# Side-chain substitutions in a minibinder for an ABM domain protein

The target was an ABM domain-containing protein from Pseudomonadota: MKNLVIVSFPAKVETLDQLKELLEAALPDTRSFDGCISVRTFIEESSNTIHLIEDWETLEHQANYLSWRIETGLLDLLEPLLLGGASSLKATICGPELTDI

The starting design was a 79-residue minibinder: DPILEELARQFLETKEKALALIEEKLREGKINEKERKKFLTAVAFVNNNFQEVMKNPDEEDLRKWLFLAQQILKDVEDQ

The predicted pose of the binder on its target:
């Protein structure tokens, strides 16, 4: 079953390319992490925000992944890159697809 | 809803414990200012997302953010 989590990175204008490089380097580990089904990347141009469209086997798998990223210092690397700092990183939990609409 | 109220209470308690312990560890010299800022950033990230979920609460979402807050507290305790 696919569980959707949207992770949004509101970049500063001057650091967007650096954010793309960071994500390019990080995403292979994300895609191979236990329970990760897929990650697609999109940019919302009006806000310089990169959105990761993440499908996970369970929400617990994504929580364990995110805990690992926090522990291993991803937020430190994001701090100078995100408008408002790393605390502006947003994870929107959508969960499983609605199949009755 | 009693379950959602209890999760919010546990989150607030966990956050307050983490914030207090971060300052205690700095005072004791067990972490430096760079490490303090790292932990404060992690707490702020988790809190901002928890507060966003609270606008339209869901039990599973709140449990996820509570779990992450608890992991940060454990990381600070281990310093």
């Amino acid at each position: 079953m696919k569980n959707l989590v949207i992770v949004s990175f509101p970049a500063k204008v001057e650091t967007l390319d650096q954010l793309k490089e960071l994500l390019e380097a990080a995403l292979p580990d994300t895609r191979s992490f236990d329970g990760c089904i897929s990650v697609r990347t999109f940019i919302e141009e009006s806000s310089n925000t990169i959105h990761l469209i993440e499908d996970w086997e369970t929400l617990e798998h994504q929580a364990n992944y995110l805990s690992w990223r926090i522990e291993t210092g991803l937020l430190d690397l994001l701090e100078p890159l995100l408008l408002g700092g790393a605390s502006s990183l947003k994870a929107t939990i959508c969960g499983p697809e609605l199949t009755d609409i | 809803d009693p379950i959602l109220e209890e999760l919010a209470r546990q989150f607030l308690e966990t956050k307050e414990k983490a914030l207090a312990l971060i300052e205690e560890k700095l005072r004791e010299g067990k972490i430096n200012e760079k490490e303090r800022k790292k932990f404060l950033t992690a707490v702020a990230f988790v809190n901002n997302n928890f507060q966003e979920v609270m606008k339209n609460p869901d039990e599973e979402d709140l449990r996820k953010w509570l779990f992450l807050a608890q992991q940060i507290l454990k990381d600070v305790e281990d310093q």

The binder's second and third helices faced a site built from helix and strand. The target's helices offered nonpolar side chains, including Leu59, Ala63, Leu66 and Ile70, alongside the acidic Glu71 and Asp76. Next to them, the stretch from Ser87 to Ile93 ran into a strand, with backbone groups available for hydrogen bonding.

All the complexes here were modelled, so both structures and outcomes are predictions rather than measurements. Each variant was compared with the parent sequence, meaning the best design up to that point.

## 1. Trp65→Ile

Once Trp65→Ile was introduced in helix 3, the predicted interaction with the target weakened sharply. The tryptophan had rested against target Leu66, Ala91 and Ile93, bridging helix and strand. The variant could not be placed reliably on the target, but isoleucine was probably too small to span that gap.

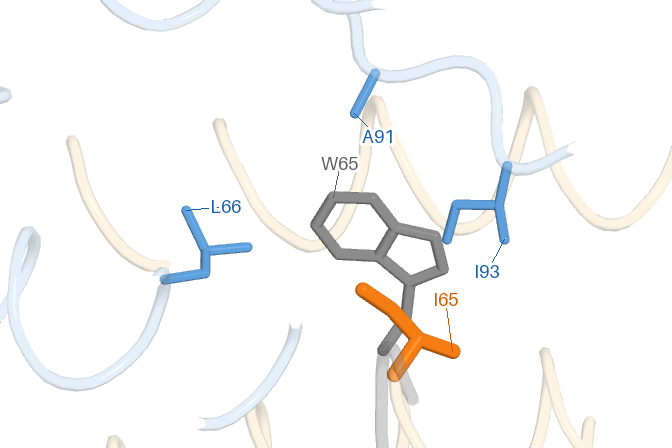
Trp65→Ile, with the old side chain in gray, the new one in orange, and target Leu66, Ala91 and Ile93 in blue. These views use one predicted model apiece and draw its polar contacts as dashes; the text goes by what most predictions agree on, which may be fewer bonds.

## 2. Phe67→Leu

For predicted binding, Phe67→Leu was harmful. The helix 3 phenylalanine had covered target Ala63, whose small side chain lets a flat ring come close. Branched leucine may have covered it less well, although there was no dependable model of the complex to confirm this.

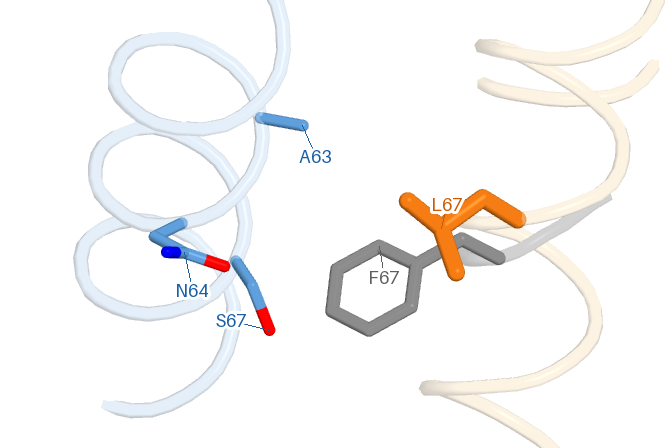
Phe67→Leu beside target Ala63, Asn64 and Ser67.

## 3. Asp75→Phe and Asp78→Arg

With Asp75→Phe and Asp78→Arg in place, the binder was predicted to outbind the parent sequence. Asp75, near the end of helix 3, had held a negative charge close to target Glu71, and phenylalanine packed against that glutamate instead. Binder Asp78 had made no lasting contact, whereas arginine formed a salt bridge with the same glutamate.

Trading repulsion for attraction plausibly explained the gain, though neither substitution was tested alone. Both were carried forward.

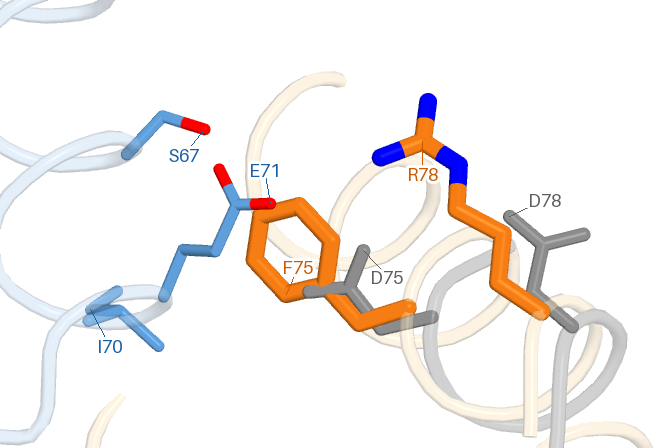
Asp75→Phe and Asp78→Arg with target Ser67, Ile70 and Glu71.

## 4. Asn49→Tyr and Lys64→Trp

Once Asn49→Tyr and Lys64→Trp were introduced, the computed interaction became far weaker. In helix 2, Asn49 had hydrogen-bonded to the backbone of target Leu89 and Ala91. In helix 3, Lys64 had hydrogen-bonded to target Gln62 while lying against Ala63 and Ile93. Either bulky ring could have disrupted these contacts, but the variant's binding position was uncertain and the two effects could not be separated.

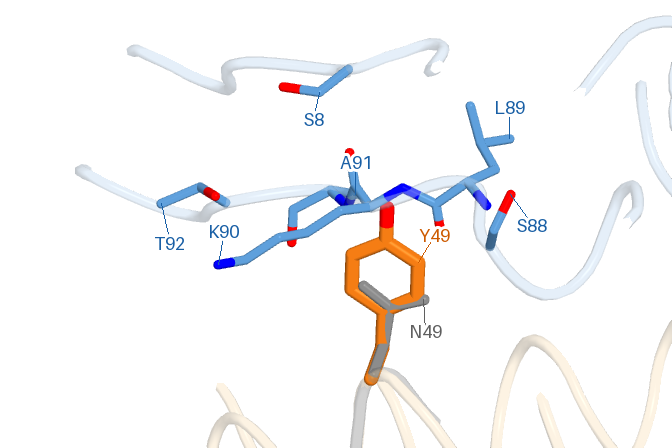
Asn49→Tyr, with the variant laid onto the earlier design's pose, near target Leu89, Lys90 and Ala91.

## 5. Asn49→Gln

For modelled binding, Asn49→Gln was very harmful. Glutamine kept the hydrogen bond to the backbone of target Leu89 but lost the one to Ala91. Binder Glu52 also lost its salt bridge to target Lys90, and binder Glu60 came away from target Leu59. Glutamine carries the same amide on a chain one carbon longer, which probably put it out of position to make both backbone bonds.

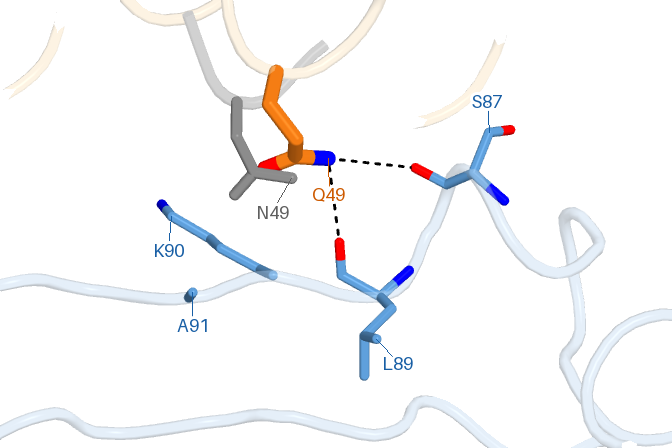
Asn49→Gln beside target Ser87, Leu89, Lys90 and Ala91.

## 6. Asp61→Leu

With Asp61→Leu in helix 3, the binder was expected to roughly match the parent sequence. Both side chains touched target Ile93, and contacts gained elsewhere included binder Gln71 against target Ser67. Leucine is the more natural partner for isoleucine, but it brought no clear advantage and was not kept.

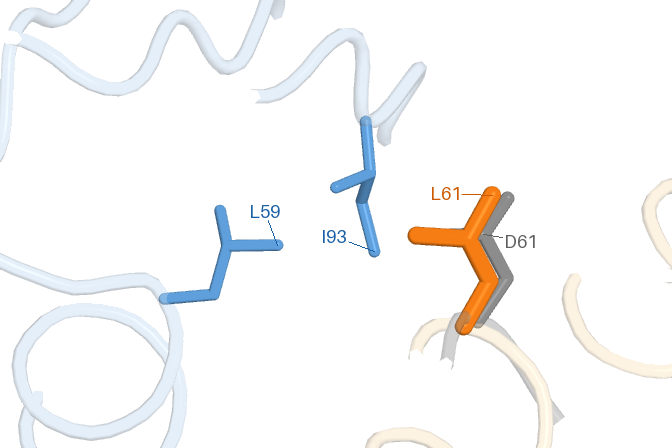
Asp61→Leu near target Leu59 and Ile93.

## 7. Lys38→His and Arg78→Ile

Once Lys38→His and Arg78→Ile were introduced, the predicted interaction persisted largely unaltered. In helix 2, histidine preserved the lysine's packing against target Asp76 and added a hydrogen bond to it. Isoleucine gave up the salt bridge to target Glu71, while binder Gln71 gained a hydrogen bond to target Ser67. Gains and losses may have cancelled, or each may have been small. Neither substitution was retained.

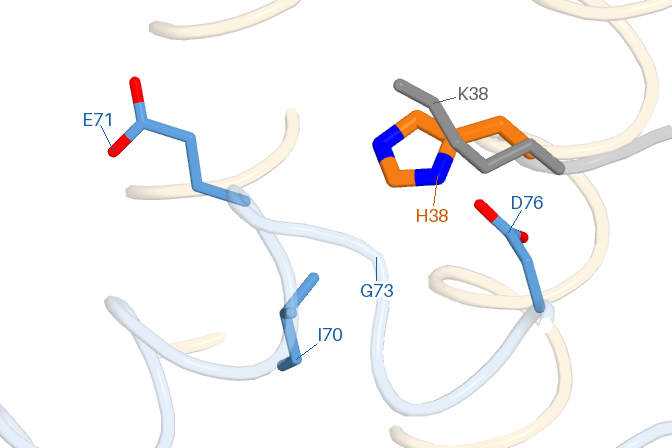
Lys38→His with target Ile70, Glu71, Gly73 and Asp76.

## 8. Lys38→Met

For computed binding, Lys38→Met was severely damaging. Lysine had lain against target Asp76, and the methionine variant gave no trustworthy arrangement of the complex. Methionine is similarly long and flexible, but nonpolar. Given that histidine was tolerated in the previous pair, this acidic spot seemed to need a charged or hydrogen-bonding partner.

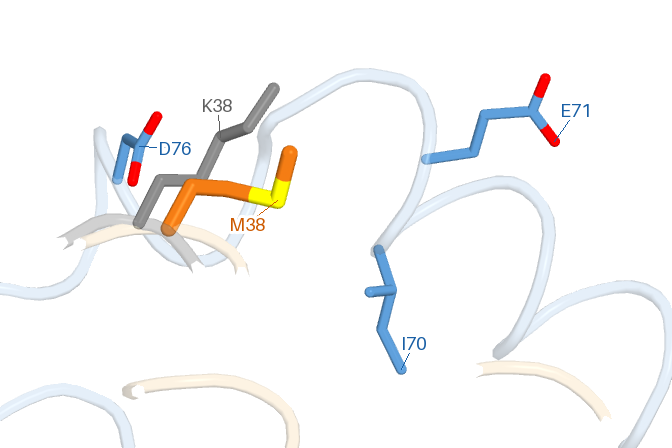
Lys38→Met near target Ile70, Glu71 and Asp76.

## 9. Phe75→Leu

With Phe75→Leu in place, the binder was predicted to underperform the parent sequence. Both side chains packed against target Glu71, so the contacts alone did not explain the drop. Since both are uncharged, the ring may have offered something beyond removing the original aspartate, perhaps a broader packing surface.

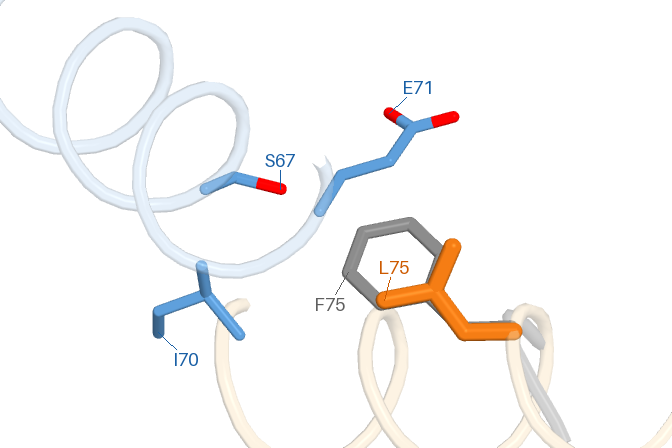
Phe75→Leu beside target Ser67, Ile70 and Glu71.

## 10. Glu60→Ile

For predicted binding, Glu60→Ile was essentially inconsequential. The glutamate, early in helix 3, had leaned on target Leu59, which isoleucine only grazed. Binder Asn48 gained a hydrogen bond to target Ser87, while binder Glu52 and Trp65 lost packing against target Lys90 and Leu66, respectively. A nonpolar residue near a leucine did not guarantee a fit, and Glu60 stayed.

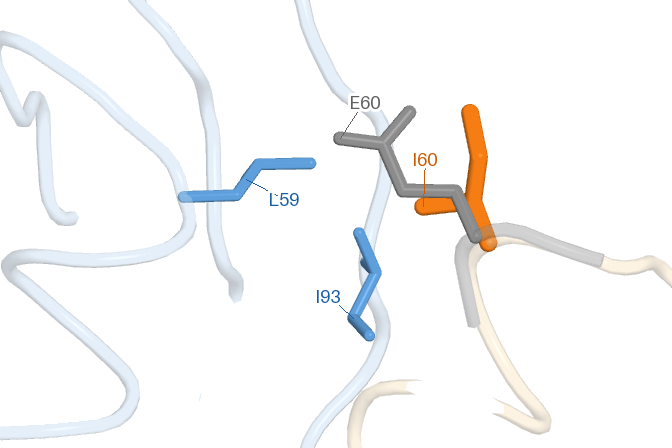
Glu60→Ile near target Leu59 and Ile93.

## 11. Ala44→Phe

With Ala44→Phe in helix 2, the binder fell short of the parent sequence in modelled binding. Alanine had only brushed target Ser87, and the much larger ring did no more. The added bulk found nothing new to pack against, but the contacts did not reveal why it hurt.

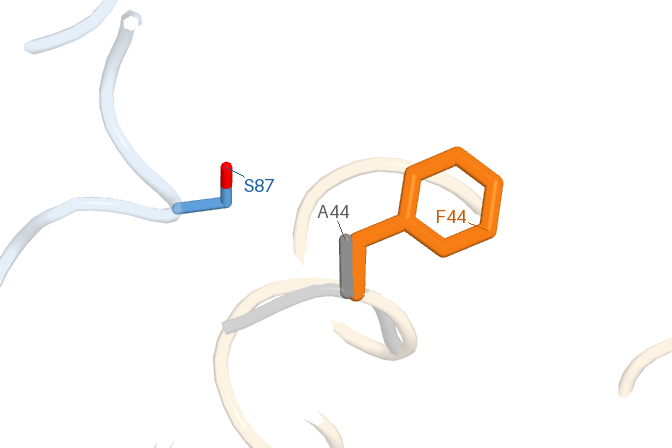
Ala44→Phe beside target Ser87.

## 12. Lys64→Tyr

Once Lys64→Tyr was introduced, the predicted interaction strengthened greatly. Like lysine, tyrosine hydrogen-bonded to target Gln62 and lay against Ala63 and Ile93. Its rigid ring and terminal hydroxyl probably filled the same role without bringing a charge into nonpolar surroundings.

Elsewhere, binder Asn48 gained a hydrogen bond to target Ser87, and binder Gln71 and Phe75 settled against target Ser67. Binder Glu52 and Asp61 lost their respective contacts with target Lys90 and Ile93. Tyr64 joined the parent sequence.

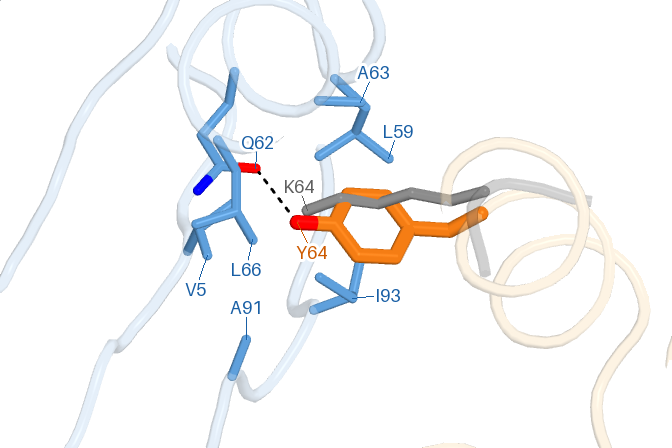
Lys64→Tyr among target Leu59, Gln62, Ala63, Leu66 and Ile93.

## 13. Asn49→Gln alongside Tyr64

For computed binding, Asn49→Gln was very harmful in this background too. The backbone bond to target Ala91 disappeared again, binder Asn48 lost its hydrogen bonds to target Ser87, and binder Phe45 left target Leu66. New packing by binder Thr41, Trp65 and Leu68 evidently did not compensate.

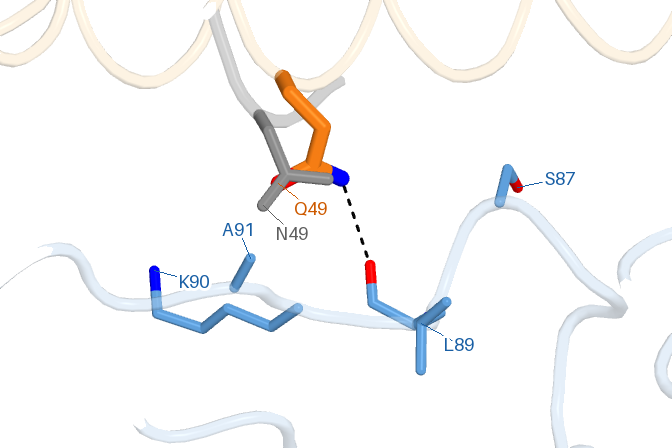
Asn49→Gln with target Ser87, Leu89, Lys90 and Ala91.

## 14. Ile72→Val

With Ile72→Val in helix 3, the binder was expected to outbind the parent sequence. Isoleucine had made no consistent target contact, valine only skimmed target Ile70, and binder Phe75 lost its contact with target Ser67. None of this explained the gain, though a smaller side chain might have let its neighbors settle more comfortably. Val72 was carried forward.

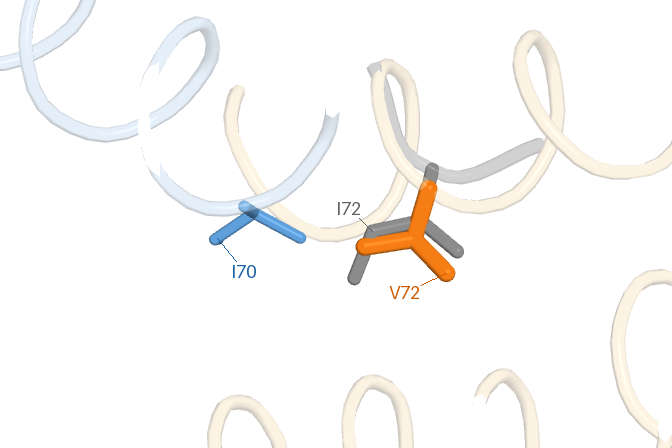
Ile72→Val near target Ile70.

## 15. Asn49→Gln alongside Tyr64 and Val72

Once Asn49→Gln was introduced into this parent sequence, the modelled interaction again weakened sharply. Glutamine bonded to the backbone of target Leu89 but not Ala91. Binder Tyr64 lost its packing against target Leu59, although binder Trp65 and Leu68 gained contacts. The surrounding changes differed among the three backgrounds, leaving the missing backbone bond as the likeliest common cause.

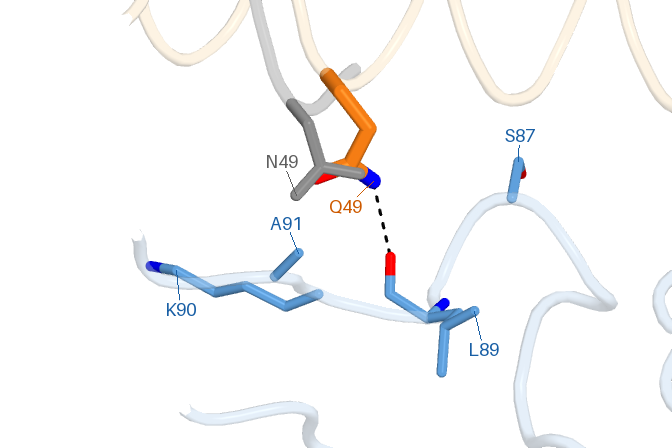
Asn49→Gln near target Ser87, Leu89, Lys90 and Ala91.

## 16. Trp65→Tyr

For predicted binding, Trp65→Tyr was highly damaging. Tryptophan had packed against target Ala91, whereas tyrosine hydrogen-bonded to that residue's backbone, and binder Leu68 lost contact with target Leu66. Together with the isoleucine result, this suggested that the position depended on the size and shape of tryptophan's double ring.

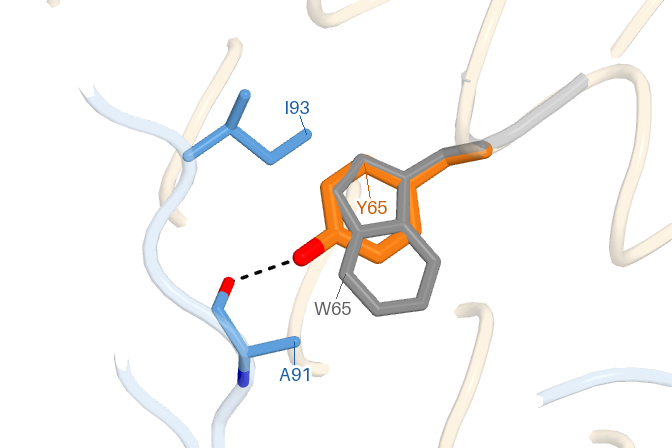
Trp65→Tyr beside target Ala91 and Ile93.

## The best design and what the target wants

Variant 14 was the best overall, with far stronger predicted binding than the start. It combined Lys64→Tyr, Ile72→Val, Asp75→Phe and Asp78→Arg.

Its sequence was: DPILEELARQFLETKEKALALIEEKLREGKINEKERKKFLTAVAFVNNNFQEVMKNPDEEDLRYWLFLAQQVLKFVERQ

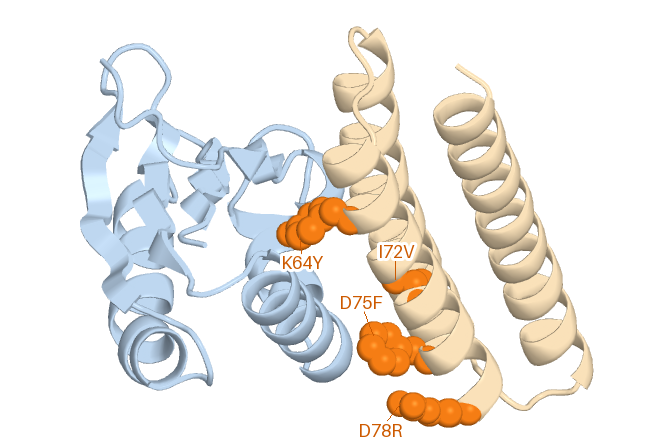
The final complex, with the target in pale blue, the binder in pale orange, and side chains that differ from the start as orange spheres.

On binder helix 2, the predictions favored asparagine at 49, whose short amide reached the backbone of both target Leu89 and Ala91, and a positive or hydrogen-bonding side chain at 38 beside target Asp76. Binder Phe45 covered the target's nonpolar patch around Leu66 and Ile70, and binder Asn48 bonded to the backbone of target Ser87, though neither was varied.

On helix 3, they favored aromatic side chains: tyrosine at 64 to pack and hydrogen-bond to target Gln62, tryptophan at 65 against target Ala91, and phenylalanines at 67 and 75 over the target's helical surface. Valine was preferred to isoleucine at 72. Arginine at 78 complemented target Glu71, although its own contribution was never isolated.

The predictions argued against lengthening Asn49, replacing the rings at 65, 67 or 75 with smaller side chains, or placing acidic residues opposite target Glu71. They also gave no general reward for nonpolar side chains, which made little difference at binder positions 60 and 61 and did harm at 38 and 44.